Target, a single-stranded DNA-binding protein from Pasteurellaceae: MKDLSNYLLKVEILPDSKVVERSGVSEKTGKEWHIKTQQAYIHLGKPYPSEFKIKVPDGSEPYPEGFYYLHPLSFKVSSYLDNIQLNDIVLIPVDEY

Starting binder, a 125-residue nanobody: QVQLVESGGGSVQAGGSLRLSCAASGSTVLDLRIGWFRQAPGKEREGVAALNPFLGVAYYANSVKGRFTVSLDNAKNTVYLQMNSLKPEDTALYYCAARHVIAPPGNRRGEYQYWGQGTQVTVSA

Backbone model:
């Protein structure tokens, strides 16, 4: 069985990662909106990991602290310019057992 | 929705071998992280081995490394635990358990959602 763990980017959630919630009412549609994001870090081969934000769906708790692999489904190919783009983040927990 | 059925348990003398099977239904095993656990009478349940088929990585408890091997048969939707060089201390009720490989937000780490009923392994001296 092929070990893919060396080929996937690592994402780290710190014990006290920030979670930011914002809400409002759209002036265009009159509908309520709610955005929840969680601070995370991605390891890109540089001396320090890079901070980024993960969208957390409404009604879900944030990701627990720890390491994750970034699943390839986190990417898509744009239908307009055939560029690789970030899709919704999909994570695989690093197995501790 | 996911169901797991263990089989292959039995009695064997020390030094012998057994192969346990964990047949899954309701999902392809390729989407599941499968763990093997055991519980001896009067003891807490302990992890024995685990397989993440997406990553292609297997994990083993120190007490079984080199003796036990986990493998997968996609055509039968089944995960196996090959147990060699069995010792009396391996006597226990063995369970397979599963969770999805992909962790949705809020999912607790290390928690398995689906459990089989177990299969007994008895190793006599």
């Amino acid at each position: 069985m092929k070990d893919l763990s060396n080929y996937l980017l690592k994402v780290e959630i710190l014990p006290d990662s920030k979670v930011v919630e914002r809400s409002g009412v759209s002036e265009k549609t009159g509908k309520e909106w709610h955005i929840k994001t969680q601070q995370a870090y991605i390891h890109l081969g540089k001396p320090y990991p890079s901070e980024f934000k993960i969208k957390v769906p409404d009604g879900s708790e944030p990701y627990p602290e720890g390491f994750y692999y970034l699943h390839p489904l986190s990417f898509k190919v744009s239908s307009y310019l055939d560029n690789i783009q970030l899709n919704d983040i999909v994570l695989i927990p690093v197995d501790e057992y | 929705q996911v169901q797991l059925v263990e089989s292959g348990g039995g009695s064997v003398q020390a030094g012998g071998s057994l192969r346990l099977s964990c047949a899954a239904s309701g999902s392809t095993v390729l989407d599941l992280r499968i763990g093997w656990f055991r519980q001896a009478p009067g003891k807490e349940r302990e992890g024995v081995a685990a397989l993440n088929p997406f990553l292609g990585v297997a994990y083993y408890a120190n007490s079984v490394k080199g003796r036990f091997t986990v493998s997968l048969d996609n055509a039968k939707n089944t995960v196996y635990l090959q147990m060699n060089s069995l010792k009396p201390e391996d006597t226990a009720l063995y369970y397979c358990a599963a969770r999805h490989v992909i962790a949705p937000p809020g999912n607790r780490r290390g928690e398995y959602q689906y459990w089989g009923q177990g299969t007994q392994v008895t190793v006599s001296a």

Numbering is sequential along each chain and follows no antibody scheme. The site centres on a target strand carrying Leu91, Ile92 and Pro93, bordered by aromatic residues and an acidic C-terminal tail. The binder's CDR3 loop pairs with this strand and reaches the target loop around Tyr63, while CDR2 covers target Tyr69, His71 and the N-terminus. All structures and outcomes here are computed predictions, not laboratory measurements. Each trial modifies the template, meaning the best design so far.

Trial 1 changes binder Val57 to Thr and Asn107 to Arg. Val57 rests on target Asp3, and Asn107 grazes target Pro64. With these substitutions, the binder is predicted to bind worse, so the starting design remains the template. No reliable pose emerges to explain why.

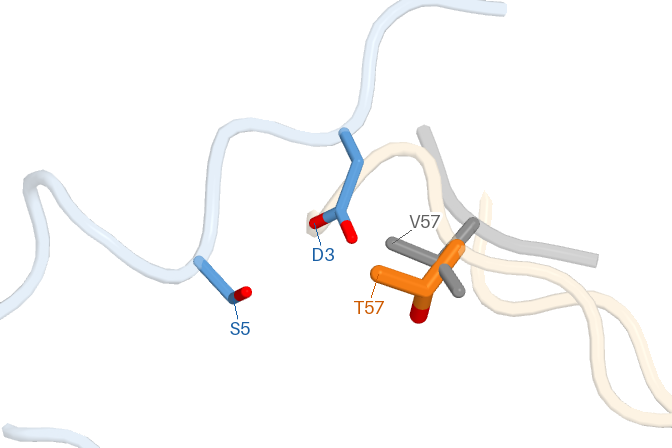
Val57 to Thr beside target Asp3 and Ser5, with the old side chain gray, the new one orange and target residues blue. Dashes in these pictures mark polar contacts in a single prediction; the description keeps to bonds found in a majority of the models.

Trial 2 changes Pro104 to Ile and Asn107 to Arg, at positions that brush target Tyr63 and Pro64, respectively. The pair boosts predicted binding and enters the template. Both new side chains stay peripheral, but binder Ala103 gains packing against target Tyr63, Tyr68 and Leu91, suggesting that the loop seats more closely.

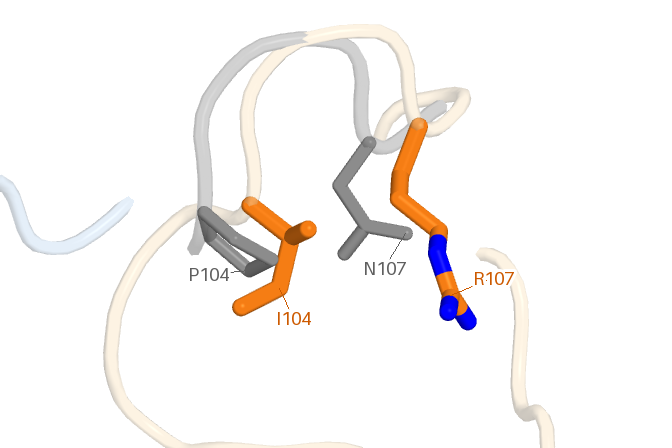
Pro104 to Ile and Asn107 to Arg, with no target residue near enough to draw.

Trial 3 changes Ala103 to Met and Pro105 to Tyr. Ala103 lies among target Tyr63, Tyr68, Leu91 and Pro93, with a backbone hydrogen bond to Leu91, and Pro105 meets target Pro57 and Tyr63. The modelled variant looks like a far worse binder than the template and has no dependable pose. The larger side chains may crowd a closely fitted loop.

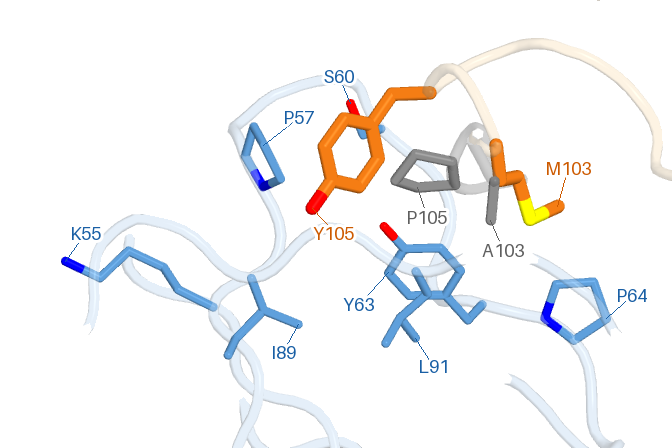
Ala103 to Met and Pro105 to Tyr near target Pro57, Tyr63 and Leu91.

Trial 4 changes Val57 to Thr and Arg109 to Pro. Val57 touches target Asp3, while Arg109 touches target Pro64 and hydrogen-bonds to Tyr68 and the backbone of Phe67 and Val94. Next to the template, the variant is predicted to bind far worse, and its placement is uncertain. Proline lacks arginine's reach and hydrogen-bond donors, which probably contributes.

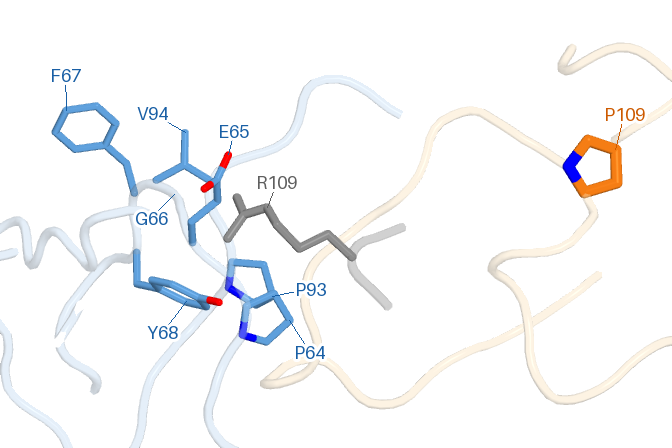
Arg109 to Pro, overlaid on the template's pose, near target Phe67, Tyr68 and Val94.

Trial 5 changes Phe54 to Trp, Leu55 to Lys and Tyr59 to Phe. Phe54 covers target His71, Pro72 and Ile92, Leu55 meets target Leu4, Tyr69 and Ile92, and Tyr59 hydrogen-bonds to the backbone of target Asp95. Predicted affinity sinks far below the template's, with no settled pose. Added bulk and charge on a largely nonpolar patch could be responsible, as could the missing hydroxyl.

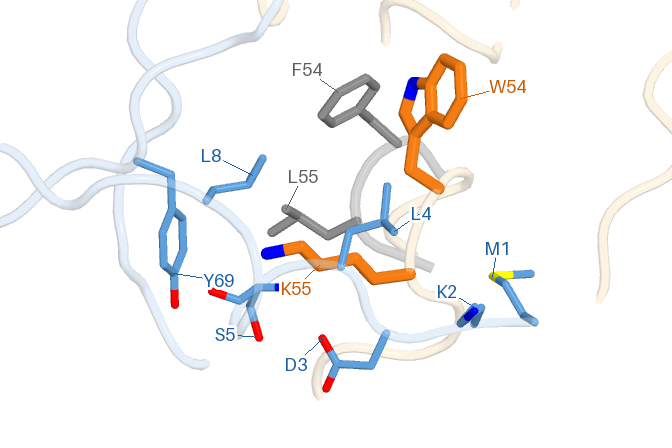
Leu55 to Lys and Phe54 to Trp, overlaid on the template's pose, near target Leu4, Leu8 and Tyr69.

Trial 6 changes Phe54 to Ser, Ile102 to Trp and Tyr112 to Leu. Phe54 occupies the patch around target His71, Ile102 contacts target Val90, and Tyr112 skims target Tyr97. With all three in place, the binder is expected to bind far worse. It cannot be placed reliably, perhaps because serine gives up packing while tryptophan demands extra room.

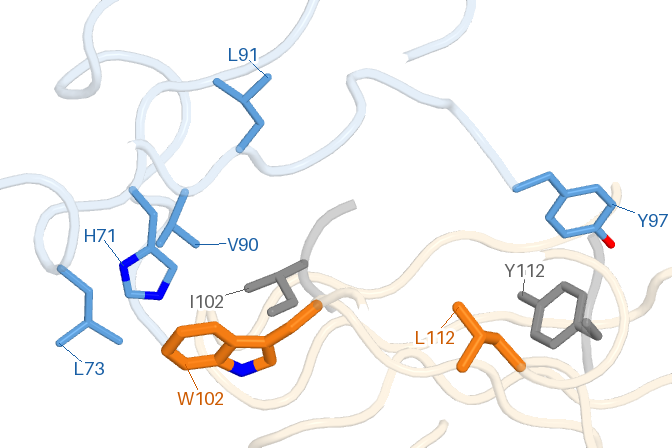
Ile102 to Trp and Tyr112 to Leu, overlaid on the template's pose, near target His71, Val90 and Tyr97.

Trial 7 changes Arg33 to Val and Arg109 to Pro. Arg33 forms a salt bridge with target Asp95 and contacts Tyr97, while Arg109 bonds to target Phe67, Tyr68 and Val94. The pair sharply reduces predicted binding and leaves the pose unresolved. The resemblance to trial 4 casts suspicion on the shared proline.

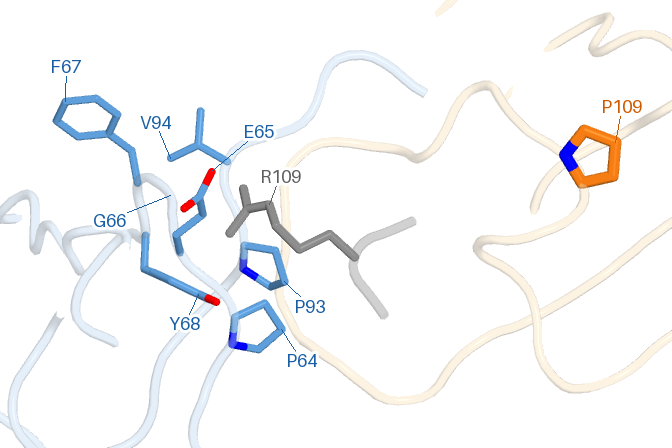
Arg109 to Pro, overlaid on the template's pose, among target Pro64, Phe67, Tyr68 and Val94.

Trial 8 changes Phe54 to Asn and Ala103 to Ile. The old residues lie against target Ile92 and Leu91, respectively, and the rings nearby. In prediction, the variant looks much weaker than the template and finds no clear pose. A polar amide may replace the phenyl ring poorly, and a branched side chain may disturb the strand pairing.

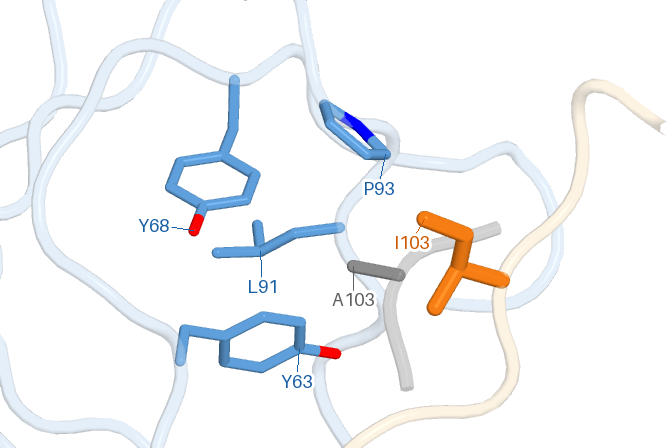
Ala103 to Ile among target Tyr63, Tyr68, Leu91 and Pro93.

Trial 9 changes Phe54 to His, Leu55 to Phe and Tyr59 to Arg. The first two share target Ile92, and Tyr59 runs along target Asp95 to Tyr97. Compared with the template, the variant is predicted to bind worse. Its contacts are uncertain, so the loss cannot be traced to any one substitution.

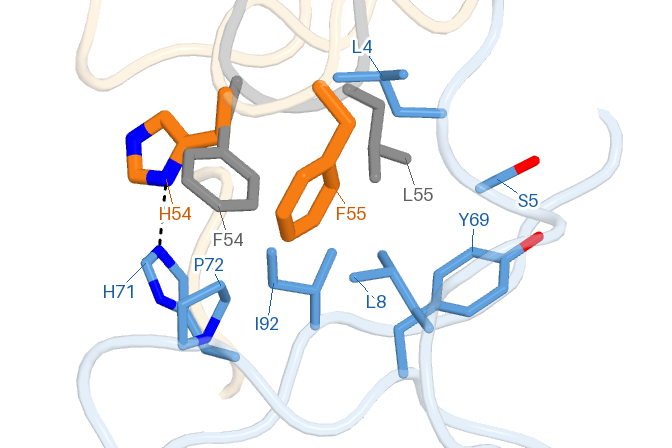
Leu55 to Phe and Phe54 to His near target Leu4, Tyr69, His71 and Ile92.

Trial 10 changes Leu55 to Val and Arg108 to Lys. Leu55 contacts target Tyr69 and Ile92 and pairs with the backbone of Leu4, whereas Arg108 has no steady partner. Predicted affinity rises, and the variant becomes the template. Val55 keeps the backbone bond and rests on target Ser5 and Tyr69. Binder Phe54 gains target Leu8, binder Ala50 gains target Tyr97, and binder Arg33 trades its salt bridge for a bond to the backbone of target Asp95. The shorter valine may let CDR2 settle more snugly, though its effect is not isolated.

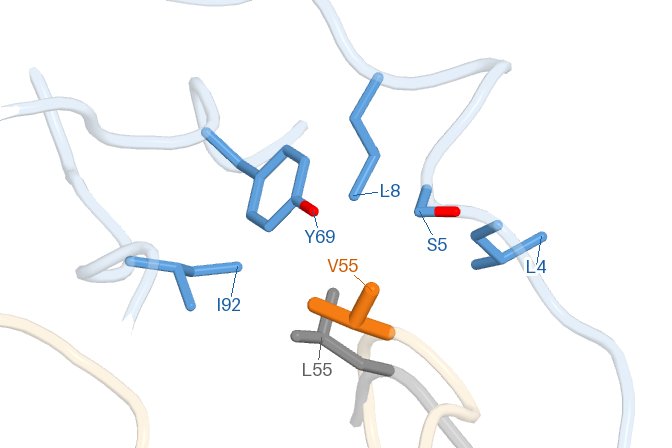
Leu55 to Val near target Leu4, Ser5, Leu8, Tyr69 and Ile92.

Trial 11 changes Arg33 to Val, Val57 to Thr and Gly110 to Leu. Arg33 bonds to the backbone of target Asp95 and Glu96, Val57 grazes target Asp3 and Ser5, and Gly110 lightly touches the target's tail. The resulting binder is predicted to bind better, and all three substitutions are carried forward. Val33 has no stable contact and Thr57 remains marginal, but Leu110 lies against target Asp95 and Glu96. Binder Asn52 gains a hydrogen bond to target Asp95, while binder Arg109 gains target Pro93 and loses its bond to Tyr68. The benefit may come from this rearrangement around the tail.

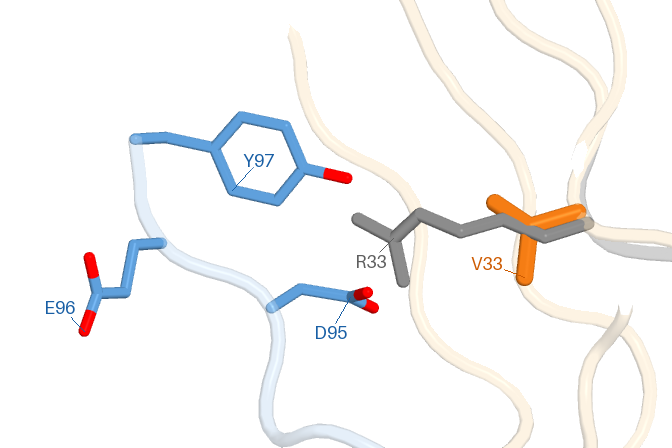
Arg33 to Val near target Asp95, Glu96 and Tyr97.

Trial 12 changes Ala103 to Tyr and Leu110 to Ile. Ala103 sits by target Tyr63, Tyr68 and the strand, and Leu110 by target Asp95 and Glu96. The pair reduces predicted binding. Tyr103 keeps alanine's contacts and adds target Pro64, and Ile110 shifts to target Pro93, but binder Gly106 loses its backbone bonds to target Glu61 and Pro62. The added packing seems to come at the cost of displacing the loop.

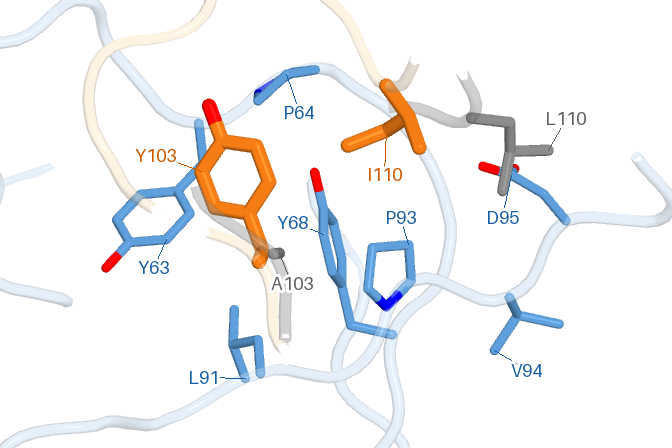
Ala103 to Tyr and Leu110 to Ile near target Tyr63, Pro64, Pro93 and Asp95.

Trial 13 changes Arg99 to Asn and Pro105 to Ile. Arg99 forms a salt bridge with target Asp95, and Pro105 meets target Pro57 and Tyr63. The modelled variant looks like a far poorer binder, with no trustworthy pose. Losing the charge pair, proline's restraint on the loop, or both could account for this.

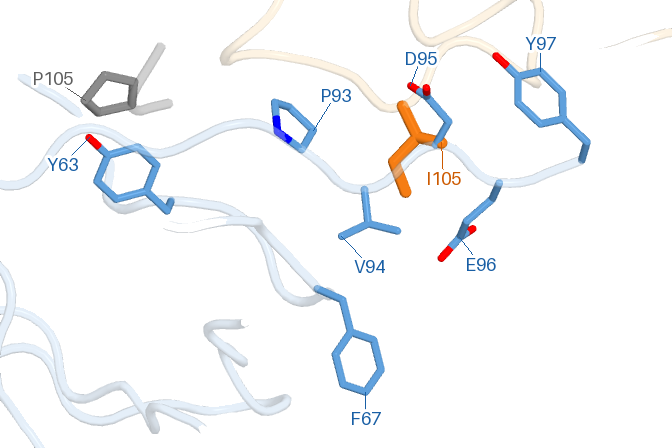
Pro105 to Ile, overlaid on the template's pose, with target Tyr63, Phe67 and Pro93 to Tyr97.

Trial 14 changes Phe54 to Met and Lys108 to Leu. Phe54 spans target Leu8, His71, Pro72 and Ile92, while Lys108 brushes target Pro64. Next to the template, the variant is predicted to bind far worse. Met54 keeps target His71 and Pro72 but loses Leu8 and Ile92, and Leu108 stays marginal. Despite new contacts elsewhere with target Met1, Asp3 and Asp95, a flexible chain probably fills this patch less well than a ring.

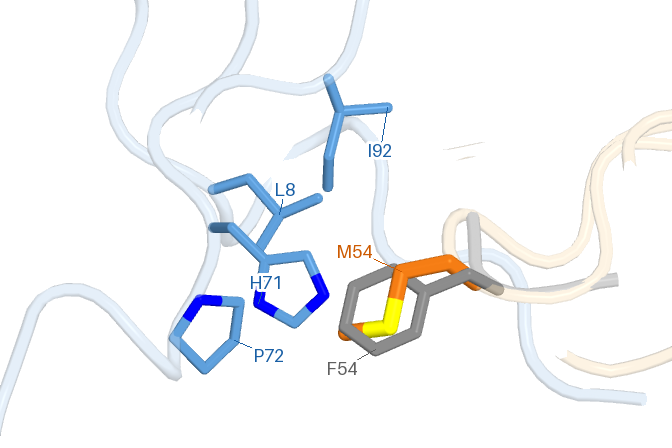
Phe54 to Met among target Leu8, His71, Pro72 and Ile92.

Trial 15 changes Val55 to Leu, Arg109 to Pro and Leu110 to Gly. Val55 touches target Leu4, Ser5 and Tyr69, and Leu110 the target's tail. Arg109 now bonds to the backbone of target Glu65, Phe67 and Val94 and forms a salt bridge with Glu96. Computed affinity falls far below the template's, and the pose is undetermined. Removing the arginine network is a likely cause, although the two reversions may contribute.

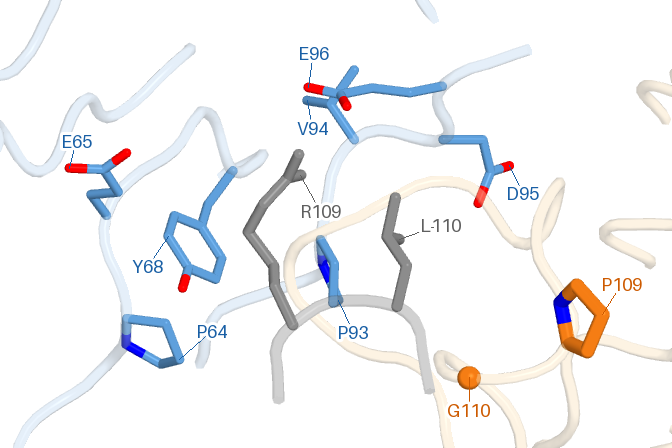
Arg109 to Pro and Leu110 to Gly, overlaid on the template's pose, near target Glu65, Val94, Asp95 and Glu96.

Trial 16 changes Val55 to Leu, Arg109 to Pro and Gln113 to Ala. The first two have the contacts just described, and Gln113 has no regular partner. With these substitutions, the binder is expected to bind far worse and cannot be positioned with confidence. Every variant containing Pro109 fares this way, which implicates it even though it is never tested alone.

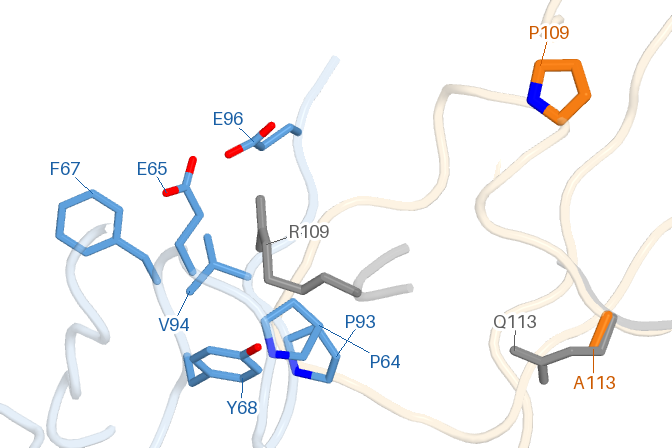
Arg109 to Pro and Gln113 to Ala, overlaid on the template's pose, with target Glu65, Phe67, Val94 and Glu96.

Trial 17 changes Asn52 to Ser and Leu110 to Gly. Asn52 hydrogen-bonds to target Asp95, and Leu110 leans on target Asp95 and Glu96. The pair reduces predicted binding. Ser52 only grazes target Met1, Gly110 only grazes target Glu96, and binder Phe54 loses target Leu8. The smaller residues appear too short to hold the tail.

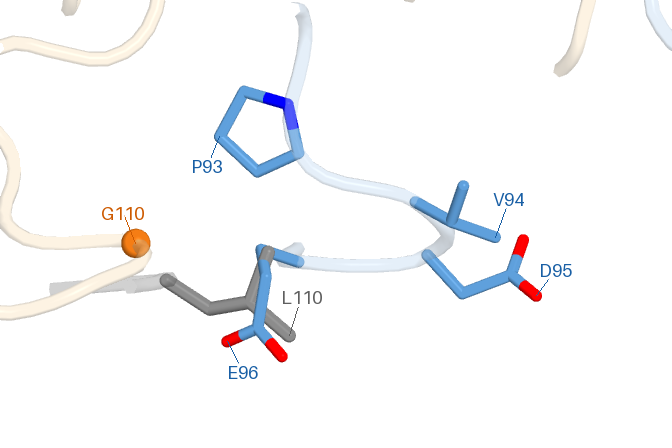
Leu110 to Gly near target Pro93, Val94, Asp95 and Glu96.

The best design is the template from trial 11, which carries Arg33 to Val, Leu55 to Val, Val57 to Thr, Pro104 to Ile, Asn107 to Arg, Arg108 to Lys and Gly110 to Leu. It is predicted to bind far better than the start, with moderate confidence in the interface.

Final sequence: QVQLVESGGGSVQAGGSLRLSCAASGSTVLDLVIGWFRQAPGKEREGVAALNPFVGTAYYANSVKGRFTVSLDNAKNTVYLQMNSLKPEDTALYYCAARHVIAIPGRKRLEYQYWGQGTQVTVSA

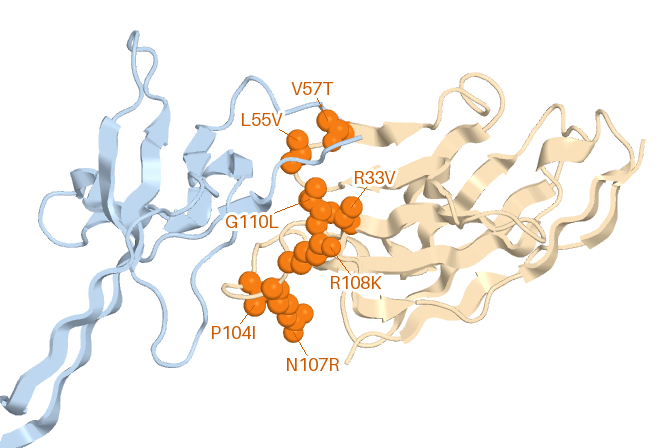
The final complex, with the target pale blue, the binder pale orange and side chains that differ from the start as orange spheres.

Because substitutions always come in groups, the preferences of single positions are inferred. In CDR3, the predictions favor a small Ala103 paired with target Leu91, Pro105 and Gly106 fitted to the loop around target Tyr63, and a long, positive Arg109 bonding to the target's backbone. In CDR2, they favor Phe54 spanning target Leu8, His71, Pro72 and Ile92, beside a compact, nonpolar Val55. The target's acidic tail appears best served by a charge from binder Arg99, a hydrogen bond from Asn52 and packing from Leu110 and Tyr59. The predictions disfavor variants with proline at binder position 109, bulk at 103, a replacement for Phe54 or Pro105, or shortened side chains at 52 and 110.